# An antibody Fv against an AlpA family phage regulatory protein

Our starting design is an antibody Fv whose heavy and light chains sit together over a short strand and loop of the target, an AlpA family phage regulatory protein from Burkholderiales. All structures and outcomes here are computed, and none is measured.

Target: MSEPVIPSGAQCLPPAKARAKFGKGNTWLWDKVKNDPDFPKPVYLGPKSPVFIEQHLDAYIAKCALRSAEAV

Starting design: VH: EVKLVESGGGLVKPGGSLKLSCTASGIIHEYGVESWVRQIPEKRLEWVASILYNGKKSYPDSVKGRFTISRDNVRNILYLQMSSLRSEDTALYYCARSDGDDYWGQGTLVTVSS VL: DIVMTQAAFSNPVTLGTSASISCRSTKSLVNSNGVTYLYWYLQKPGQSPQLLIYQGSNRASGVPDRFSSSGSGTDFTLRISRVEAEDVGVYYCAQDKNFTETFGGGTKLEIK

The predicted pose of the binder on its target:
Amino acid sequence: MSEPVIPSGAQCLPPAKARAKFGKGNTWLWDKVKNDPDFPKPVYLGPKSPVFIEQHLDAYIAKCALRSAEAV
Amino acid sequence: EVKLVESGGGLVKPGGSLKLSCTASGIIHEYGVESWVRQIPEKRLEWVASILYNGKKSYPDSVKGRFTISRDNVRNILYLQMSSLRSEDTALYYCARSDGDDYWGQGTLVTVSS
Amino acid sequence: DIVMTQAAFSNPVTLGTSASISCRSTKSLVNSNGVTYLYWYLQKPGQSPQLLIYQGSNRASGVPDRFSSSGSGTDFTLRISRVEAEDVGVYYCAQDKNFTETFGGGTKLEIK
Repeated sequence: MSEPVIPSGAQCLPPAKARAKFGKGNTWLWDKVKNDPDFPKPVYLGPKSPVFIEQHLDAYIAKCALRSAEAV
Repeated sequence: EVKLVESGGGLVKPGGSLKLSCTASGIIHEYGVESWVRQIPEKRLEWVASILYNGKKSYPDSVKGRFTISRDNVRNILYLQMSSLRSEDTALYYCARSDGDDYWGQGTLVTVSS
Repeated sequence: DIVMTQAAFSNPVTLGTSASISCRSTKSLVNSNGVTYLYWYLQKPGQSPQLLIYQGSNRASGVPDRFSSSGSGTDFTLRISRVEAEDVGVYYCAQDKNFTETFGGGTKLEIK
């Protein structure tokens, strides 16, 4: 009886909307999922229903912005 | 681009077994969903199996216990092992991959007949 | 299982006009986070199915914006504006709620 844990108030984005936050294509998105340990993994709500939790994507963006500021 | 090709279909008697294969070429994103969908000629589509990147498998009740989806990650081959076949399993079997884009093979025909 | 129901035929349409295809489910296809488990496929004569719309109203890659899906809950409509000859085929709705997938019986679109 285990269901995916989705934070209260979370917005679930299909892959198209998730990658649109970055202005990137499908290949970029899935390469990030595979190769970047900081990038959120998808949650499956059905066998053909991967989604990304928007709050997790926003946290990733914030982490990237902090790294850029620290490098200056 | 991804190209999917099914093989292994044929004529089999009720109660028999058959193993279908689906080979993939092109760029394969490992976090997609791979599935088998069958179509009774000129009739509806019926999903029969899915496998996620983490190995989770799903089946409808109509085939559960008789069909097993699996994959060879090294060779990029998707399989459907079918056993205890019935005449109702006669169909064109497609493999499909979904990762935001949708890819289907051309199908392989399975005929279950006395 | 959730049953998806479509009429087997649409009224034949004139090229360049709009067509609508309806689909109804026996249970709601929306979850509490607003995700809709609805999909539309086109199967052109002699071809494999191709995805048009996923997760409610999102167009698949390469699908023109003259295809759109509307509705909520249990009643859904695929709308095709400016119908072209290449749009001939059978349109299926599908759902994948509760980790099972079911397809409607398909609606054949014909050009008059």

Binder residues carry H: or L: for the heavy or light chain, numbered sequentially along each, while target residues have no prefix.

The target stretch from Tyr44 to Val51 lies in the middle of the interface. The heavy chain packs against Tyr44 and reaches the helix bearing Trp30, Val33 and Lys34. The light chain covers Leu45 through Val51 and extends to Cys12, Pro14 and Ala16. We compare each mutant with the running best, initially this design.

## CDR-L3 and the central loop

We begin with L:D96N. L:Asp96 packs against Gly46 and Pro47, and hydrogen-bonds to the backbone of Lys48 and Ser49 and to the Ser49 side chain. The edit is predicted to impair binding. No reliable pose emerges, so we cannot inspect the new contacts. Asparagine has nearly the same shape, which suggests that the loop prefers a charged carboxylate to accept its hydrogen bonds.

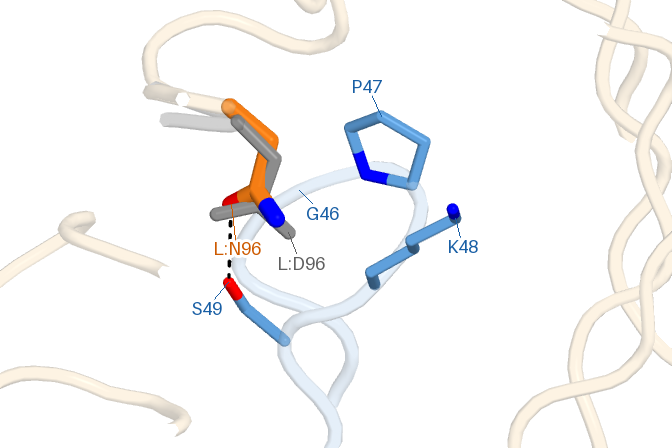
L:D96N beside Gly46 through Ser49, with the old side chain gray, the new one orange and target residues blue. Throughout, dashed lines are the polar contacts of just the one model drawn; a bond that most other predictions lack is treated as absent in the text.

L:F99Y adds a hydroxyl to a ring that lies along Tyr44 through Pro47. The mutant ranks about the same. Tyrosine keeps Leu45 and Gly46 but lets go of Tyr44 and Pro47, while L:Asn33 gains a backbone hydrogen bond to Cys12. The losses and gains may cancel, and we keep phenylalanine.

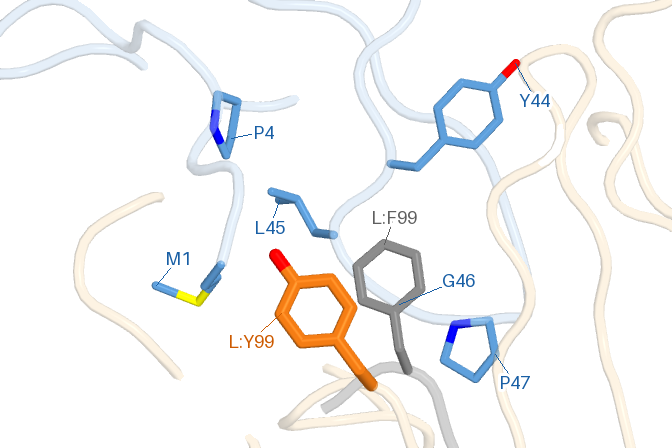
L:F99Y with Tyr44, Leu45, Gly46 and Pro47.

## The helix and the central strand

In CDR-H1, H:Y31L replaces a tyrosine that packs on Trp30, Val33 and Lys34 and hydrogen-bonds to Lys41 and, through a backbone bond, to Tyr44. Predicted binding is essentially unchanged, so the edit is set aside. Leucine preserves the packing without either hydrogen bond, suggesting that those bonds add little net benefit.

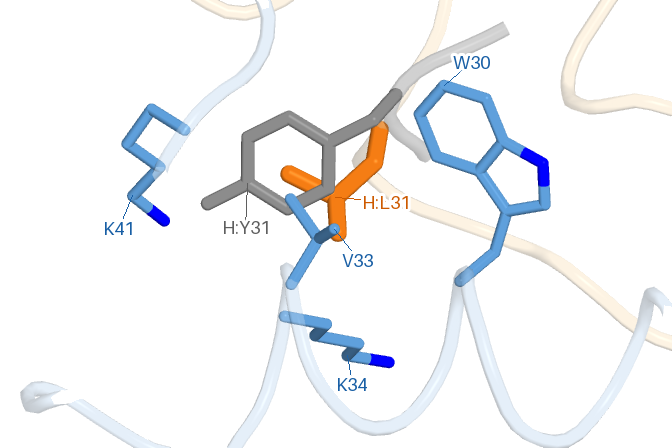
H:Y31L among Trp30, Val33, Lys34 and Lys41.

Now we pair H:L52I with L:Y37F. H:Leu52 rests on Tyr44, and L:Tyr37 on Leu45 and Ser49. The modelled interaction gets stronger, and this becomes the running best. Both new residues keep the same partners. Isoleucine may fit Tyr44 more snugly, or removing a hydroxyl may suit the nonpolar Leu45, but the contacts cannot tell us which edit helps.

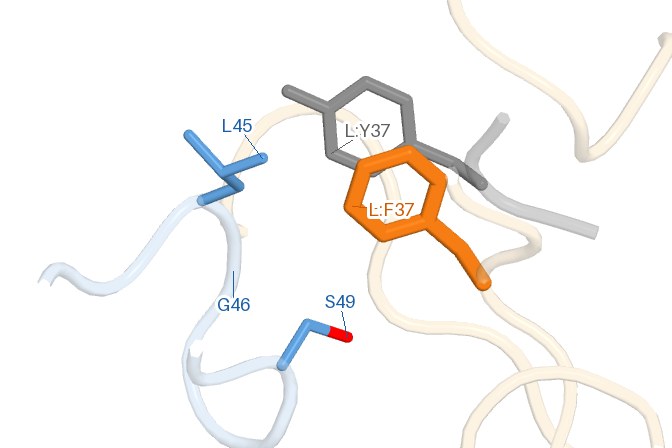
L:Y37F, made together with H:L52I, near Leu45, Gly46 and Ser49.

## CDR-L1

L:Y39Q exchanges a ring that now packs on Lys48 for a slimmer, flexible amide. This is predicted to improve binding, and we carry it forward. Glutamine still touches Lys48, and the lysine gains a salt bridge to H:Asp102 and packing with H:Ser98 and L:Tyr41, while leaving L:Glu101. Removing the ring probably lets it settle between the two chains, where its charge finds a partner.

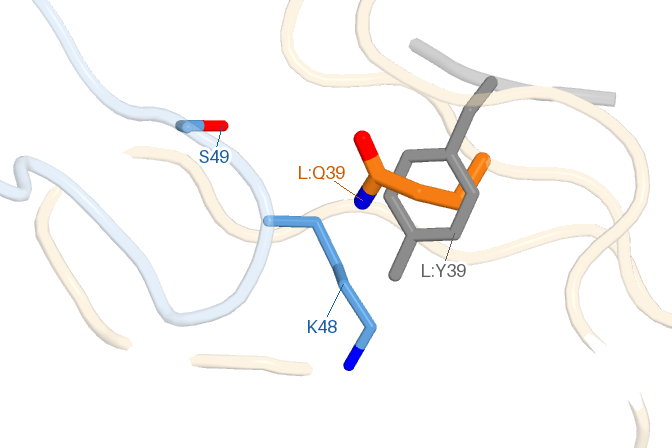
L:Y39Q next to Lys48 and Ser49.

Farther out, L:N33R lengthens a residue that touches Cys12. The ranking holds steady, and asparagine stays. Arginine keeps Cys12, reaches Ile6 and hydrogen-bonds to the Ala10 backbone. Tethering a long side chain to this outlying segment may cost as much in flexibility as it returns.

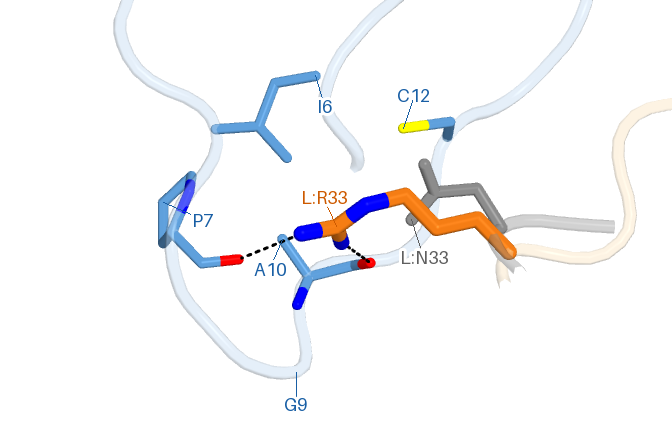
L:N33R near Ile6, Ala10 and Cys12, with the old binder laid onto the new pose.

## CDR-H1 at Val33 and Lys41

H:Y31A removes the ring that, in the running best, packs on Val33 and Lys41 while its residue makes a backbone hydrogen bond to Tyr44. The modelled interaction is about as strong as before, and we retain tyrosine. Alanine keeps only the backbone bond, but H:Glu30 and H:Tyr53 pick up Lys41, and H:Asp99 meets Lys34. Neighbours seem able to compensate for the missing ring.

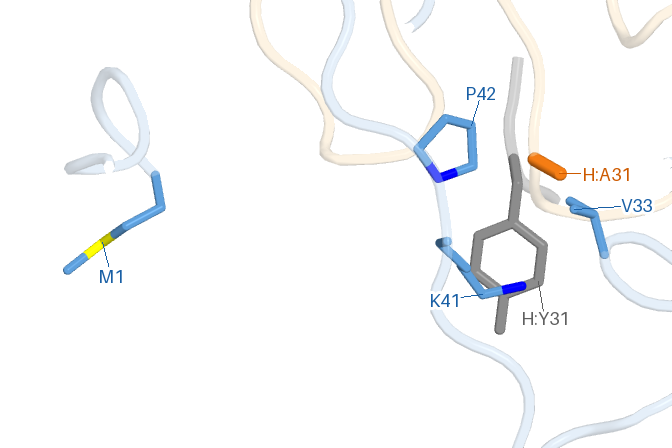
H:Y31A with Val33, Lys41 and Pro42.

## Around Lys48 and Ser49

L:D96Y puts an aromatic ring in place of the aspartate that sits against Gly46 and Pro47 and hydrogen-bonds to Lys48 and Ser49. This mutant ranks far worse. Tyrosine merely packs on Ser49, the hydrogen bonds vanish and the whole pose shifts. Together with the asparagine result, this suggests that the site needs both small size and negative charge.

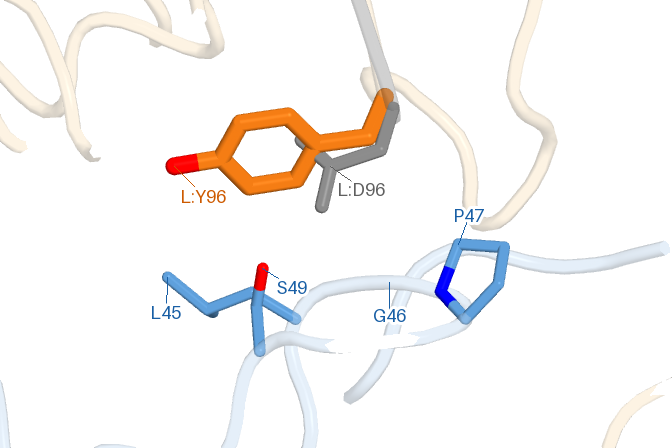
L:D96Y beside Leu45, Gly46, Pro47 and Ser49, with the old binder laid onto the new pose.

In CDR-H3, H:D102Y replaces the salt-bridge partner of Lys48. The modelled interaction gets weaker. Tyrosine packs on the lysine, which loses H:Ser98 and L:Tyr41 and pairs with L:Glu101 instead. That substitute salt bridge apparently does not make up for the arrangement around H:Asp102.

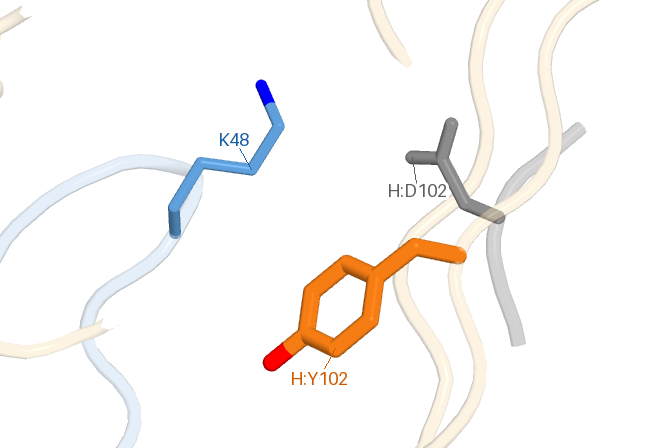
H:D102Y next to Lys48.

Next comes H:S35E with L:F37G. H:Ser35 only grazes Pro47, while L:Phe37 covers Leu45 and Ser49. The pair is predicted to impair binding. Glutamate forms a salt bridge with Lys48, but glycine leaves Leu45 and scarcely reaches Ser49, and L:Phe99 loses a backbone hydrogen bond to Leu45. The lost ring is a plausible cause, though a crowded glutamate could also contribute.

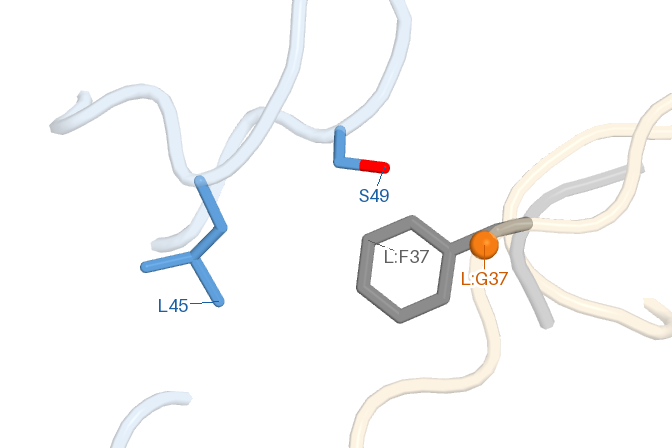
L:F37G, made together with H:S35E, at Leu45 and Ser49.

## The heavy-chain rim and the lysines

H:H29F changes a histidine that leans on Lys34. Predicted binding stays level, and the edit is not kept. Phenylalanine finds no stable partner. Elsewhere, L:Asn58 gains Pro14 and Ala16, while the salt bridge between H:Asp102 and Lys48 disappears. The histidine contact looks dispensable, and the other rearrangements may offset one another.

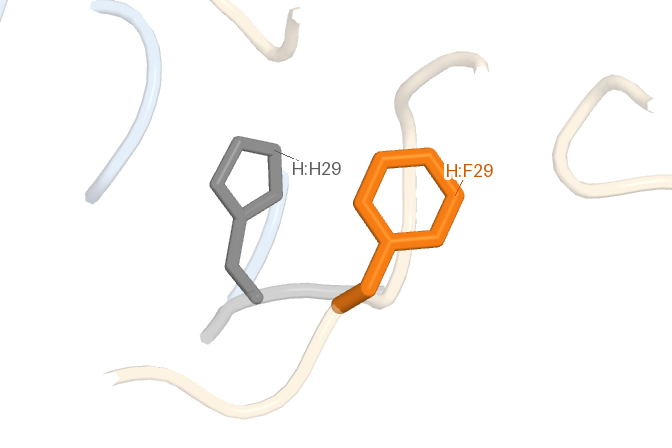
H:H29F with the old binder laid onto the new pose and no target residue close enough to be drawn.

We then combine H:Y53L and L:E101R. H:Tyr53 packs on Tyr44 and hydrogen-bonds to the Pro42 backbone, whereas L:Glu101 just brushes Pro47. The modelled interaction gets much weaker. Leucine makes only glancing contacts, and arginine packs on Pro47 and Lys48, bringing two positive charges together. Lys48 also loses its hydrogen bond to L:Tyr41. Charge repulsion, the loss of the tyrosine, or both could be responsible.

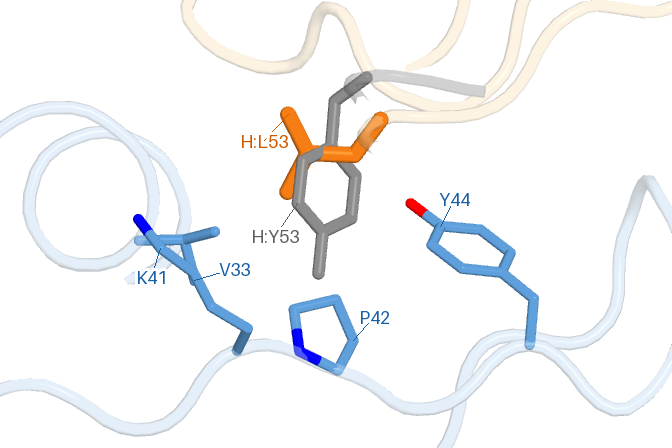
H:Y53L, made together with L:E101R, near Val33, Lys41, Pro42 and Tyr44, with the old binder laid onto the new pose.

H:D102N with L:Q39E moves a negative charge from one chain to the other. Beforehand, H:Asp102 forms its salt bridge with Lys48 and L:Gln39 packs on the same lysine. The result ranks far worse. Asparagine has no lasting target contact, and glutamate hardly reaches Lys48. The position of the charge seems to matter, although we cannot separate the effects of the two edits.

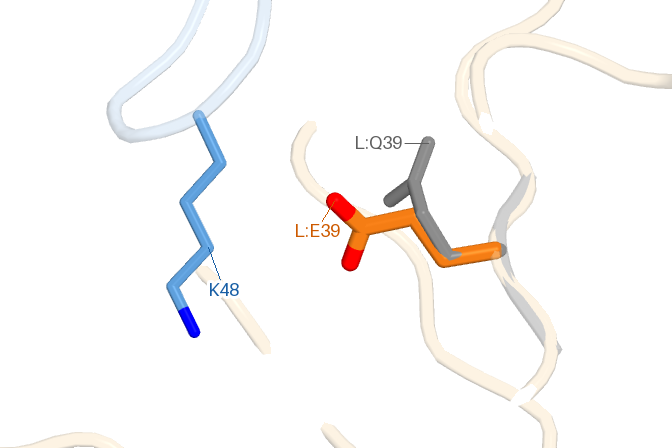
L:Q39E, made together with H:D102N, near Lys48, with the old binder laid onto the new pose.

## CDR-H1 along the strand and helix

H:V33A trims a valine that packs on Tyr44 and Pro47. This mutant ranks better and becomes the running best. Alanine still touches both, while H:Ser50 gains Pro47, H:Tyr31 gains Pro42 and L:Asn58 gains Pro14. Although H:Ser98 and L:Tyr41 stop packing on Lys48, the smaller side chain may let the target sit closer overall.

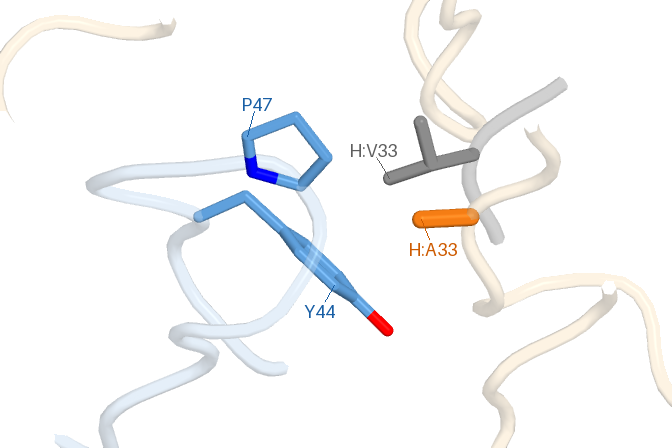
H:V33A against Tyr44 and Pro47.

H:H29R replaces the histidine, now lying on Trp30 and Lys34. The edit makes no appreciable difference to predicted binding, so histidine remains. Arginine keeps both contacts and adds a salt bridge to Asp31 of the target. At the rim, water probably competes well for such a charge pair.

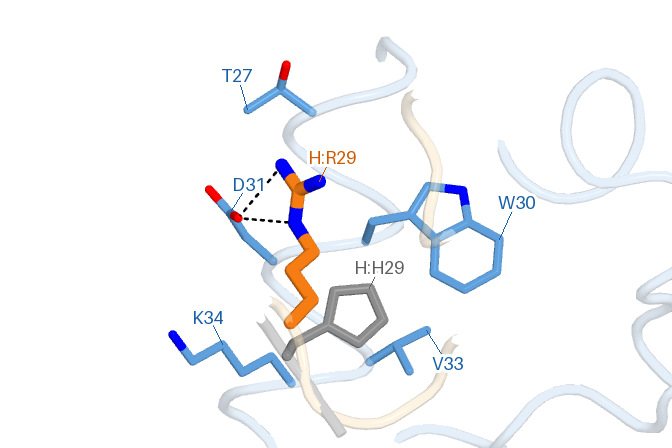
H:H29R with Trp30, Asp31 and Lys34.

H:Y31F comes with L:V35T. H:Tyr31 touches Met1, Val33, Lys34, Lys41 and Pro42 and has its backbone bond to Tyr44, while L:Val35 touches Leu45. The two rank on a par with the running best, and neither is adopted. Phenylalanine keeps everything but Met1, and threonine stays on Leu45. Both roughly preserve the old shapes, which likely explains the tolerance.

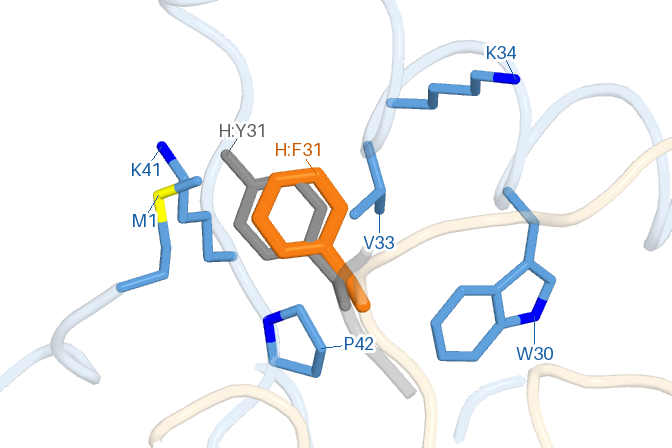
H:Y31F, made together with L:V35T, among Met1, Val33, Lys34, Lys41 and Pro42.

## Both sides of the central loop

H:S98E is paired with L:F37T. H:Ser98 lightly contacts Tyr44, Pro47 and Lys48, and L:Phe37 packs on Leu45 and Ser49. Modelled binding weakens. Glutamate packs on Lys48 without forming a salt bridge, and threonine barely reaches either of the ring's partners. This echoes the glycine mutant, but both also add a glutamate near Lys48, so the case for the ring remains indirect.

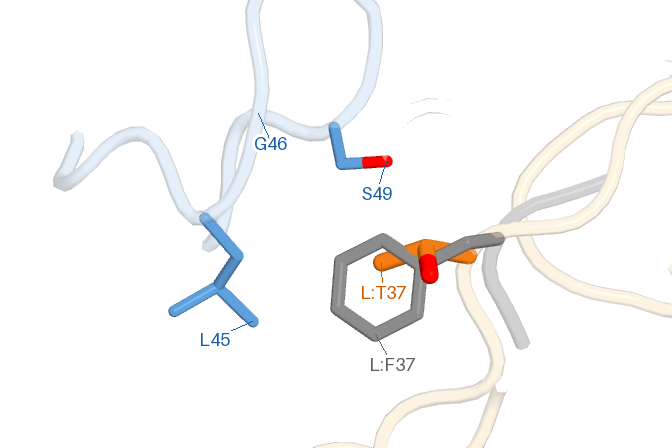
L:F37T, made together with H:S98E, near Leu45, Gly46 and Ser49.

## The whole interface

The overall best carries H:V33A, H:L52I, L:Y37F and L:Y39Q. It ranks far better than the start, and its predicted interface is moderately confident.

Final design: VH: EVKLVESGGGLVKPGGSLKLSCTASGIIHEYGAESWVRQIPEKRLEWVASIIYNGKKSYPDSVKGRFTISRDNVRNILYLQMSSLRSEDTALYYCARSDGDDYWGQGTLVTVSS VL: DIVMTQAAFSNPVTLGTSASISCRSTKSLVNSNGVTFLQWYLQKPGQSPQLLIYQGSNRASGVPDRFSSSGSGTDFTLRISRVEAEDVGVYYCAQDKNFTETFGGGTKLEIK

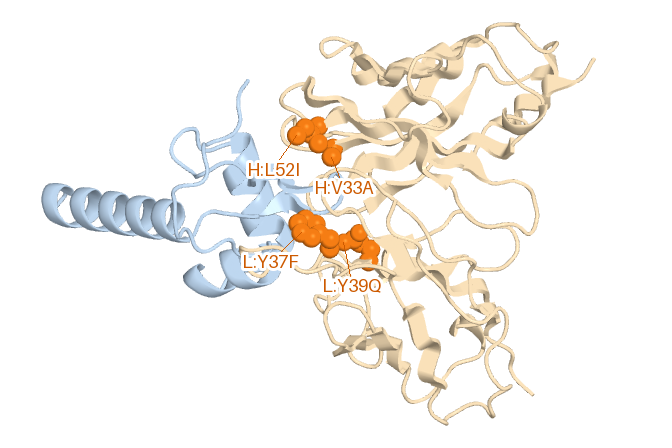
The final complex, with the target pale blue, the binder pale orange and side chains that differ from the start as orange spheres.

What does this target want? The predictions favor a close fit around Tyr44 through Ser49. That means L:Asp96 to accept the loop's hydrogen bonds, a small H:Ala33 against Tyr44 and Pro47, and a slim L:Gln39 beside Lys48. They also favor H:Ile52 on Tyr44 and L:Phe37 on Leu45, supported only as a pair. H:Asp102 appears worth keeping, although its salt bridge to Lys48 is not seen in the final model, as does H:Tyr53, with its hydrogen bond to Pro42.

H:His29, H:Tyr31 and L:Asn33 tolerate change, but added contacts at the rim bring no predicted gain, and L:Phe99 can be either aromatic residue tried. The models argue against a neutral or bulky replacement for L:Asp96. From paired edits, they also caution against shrinking L:Phe37, placing a positive charge beside Lys48, or assuming that any nearby acid will serve that lysine.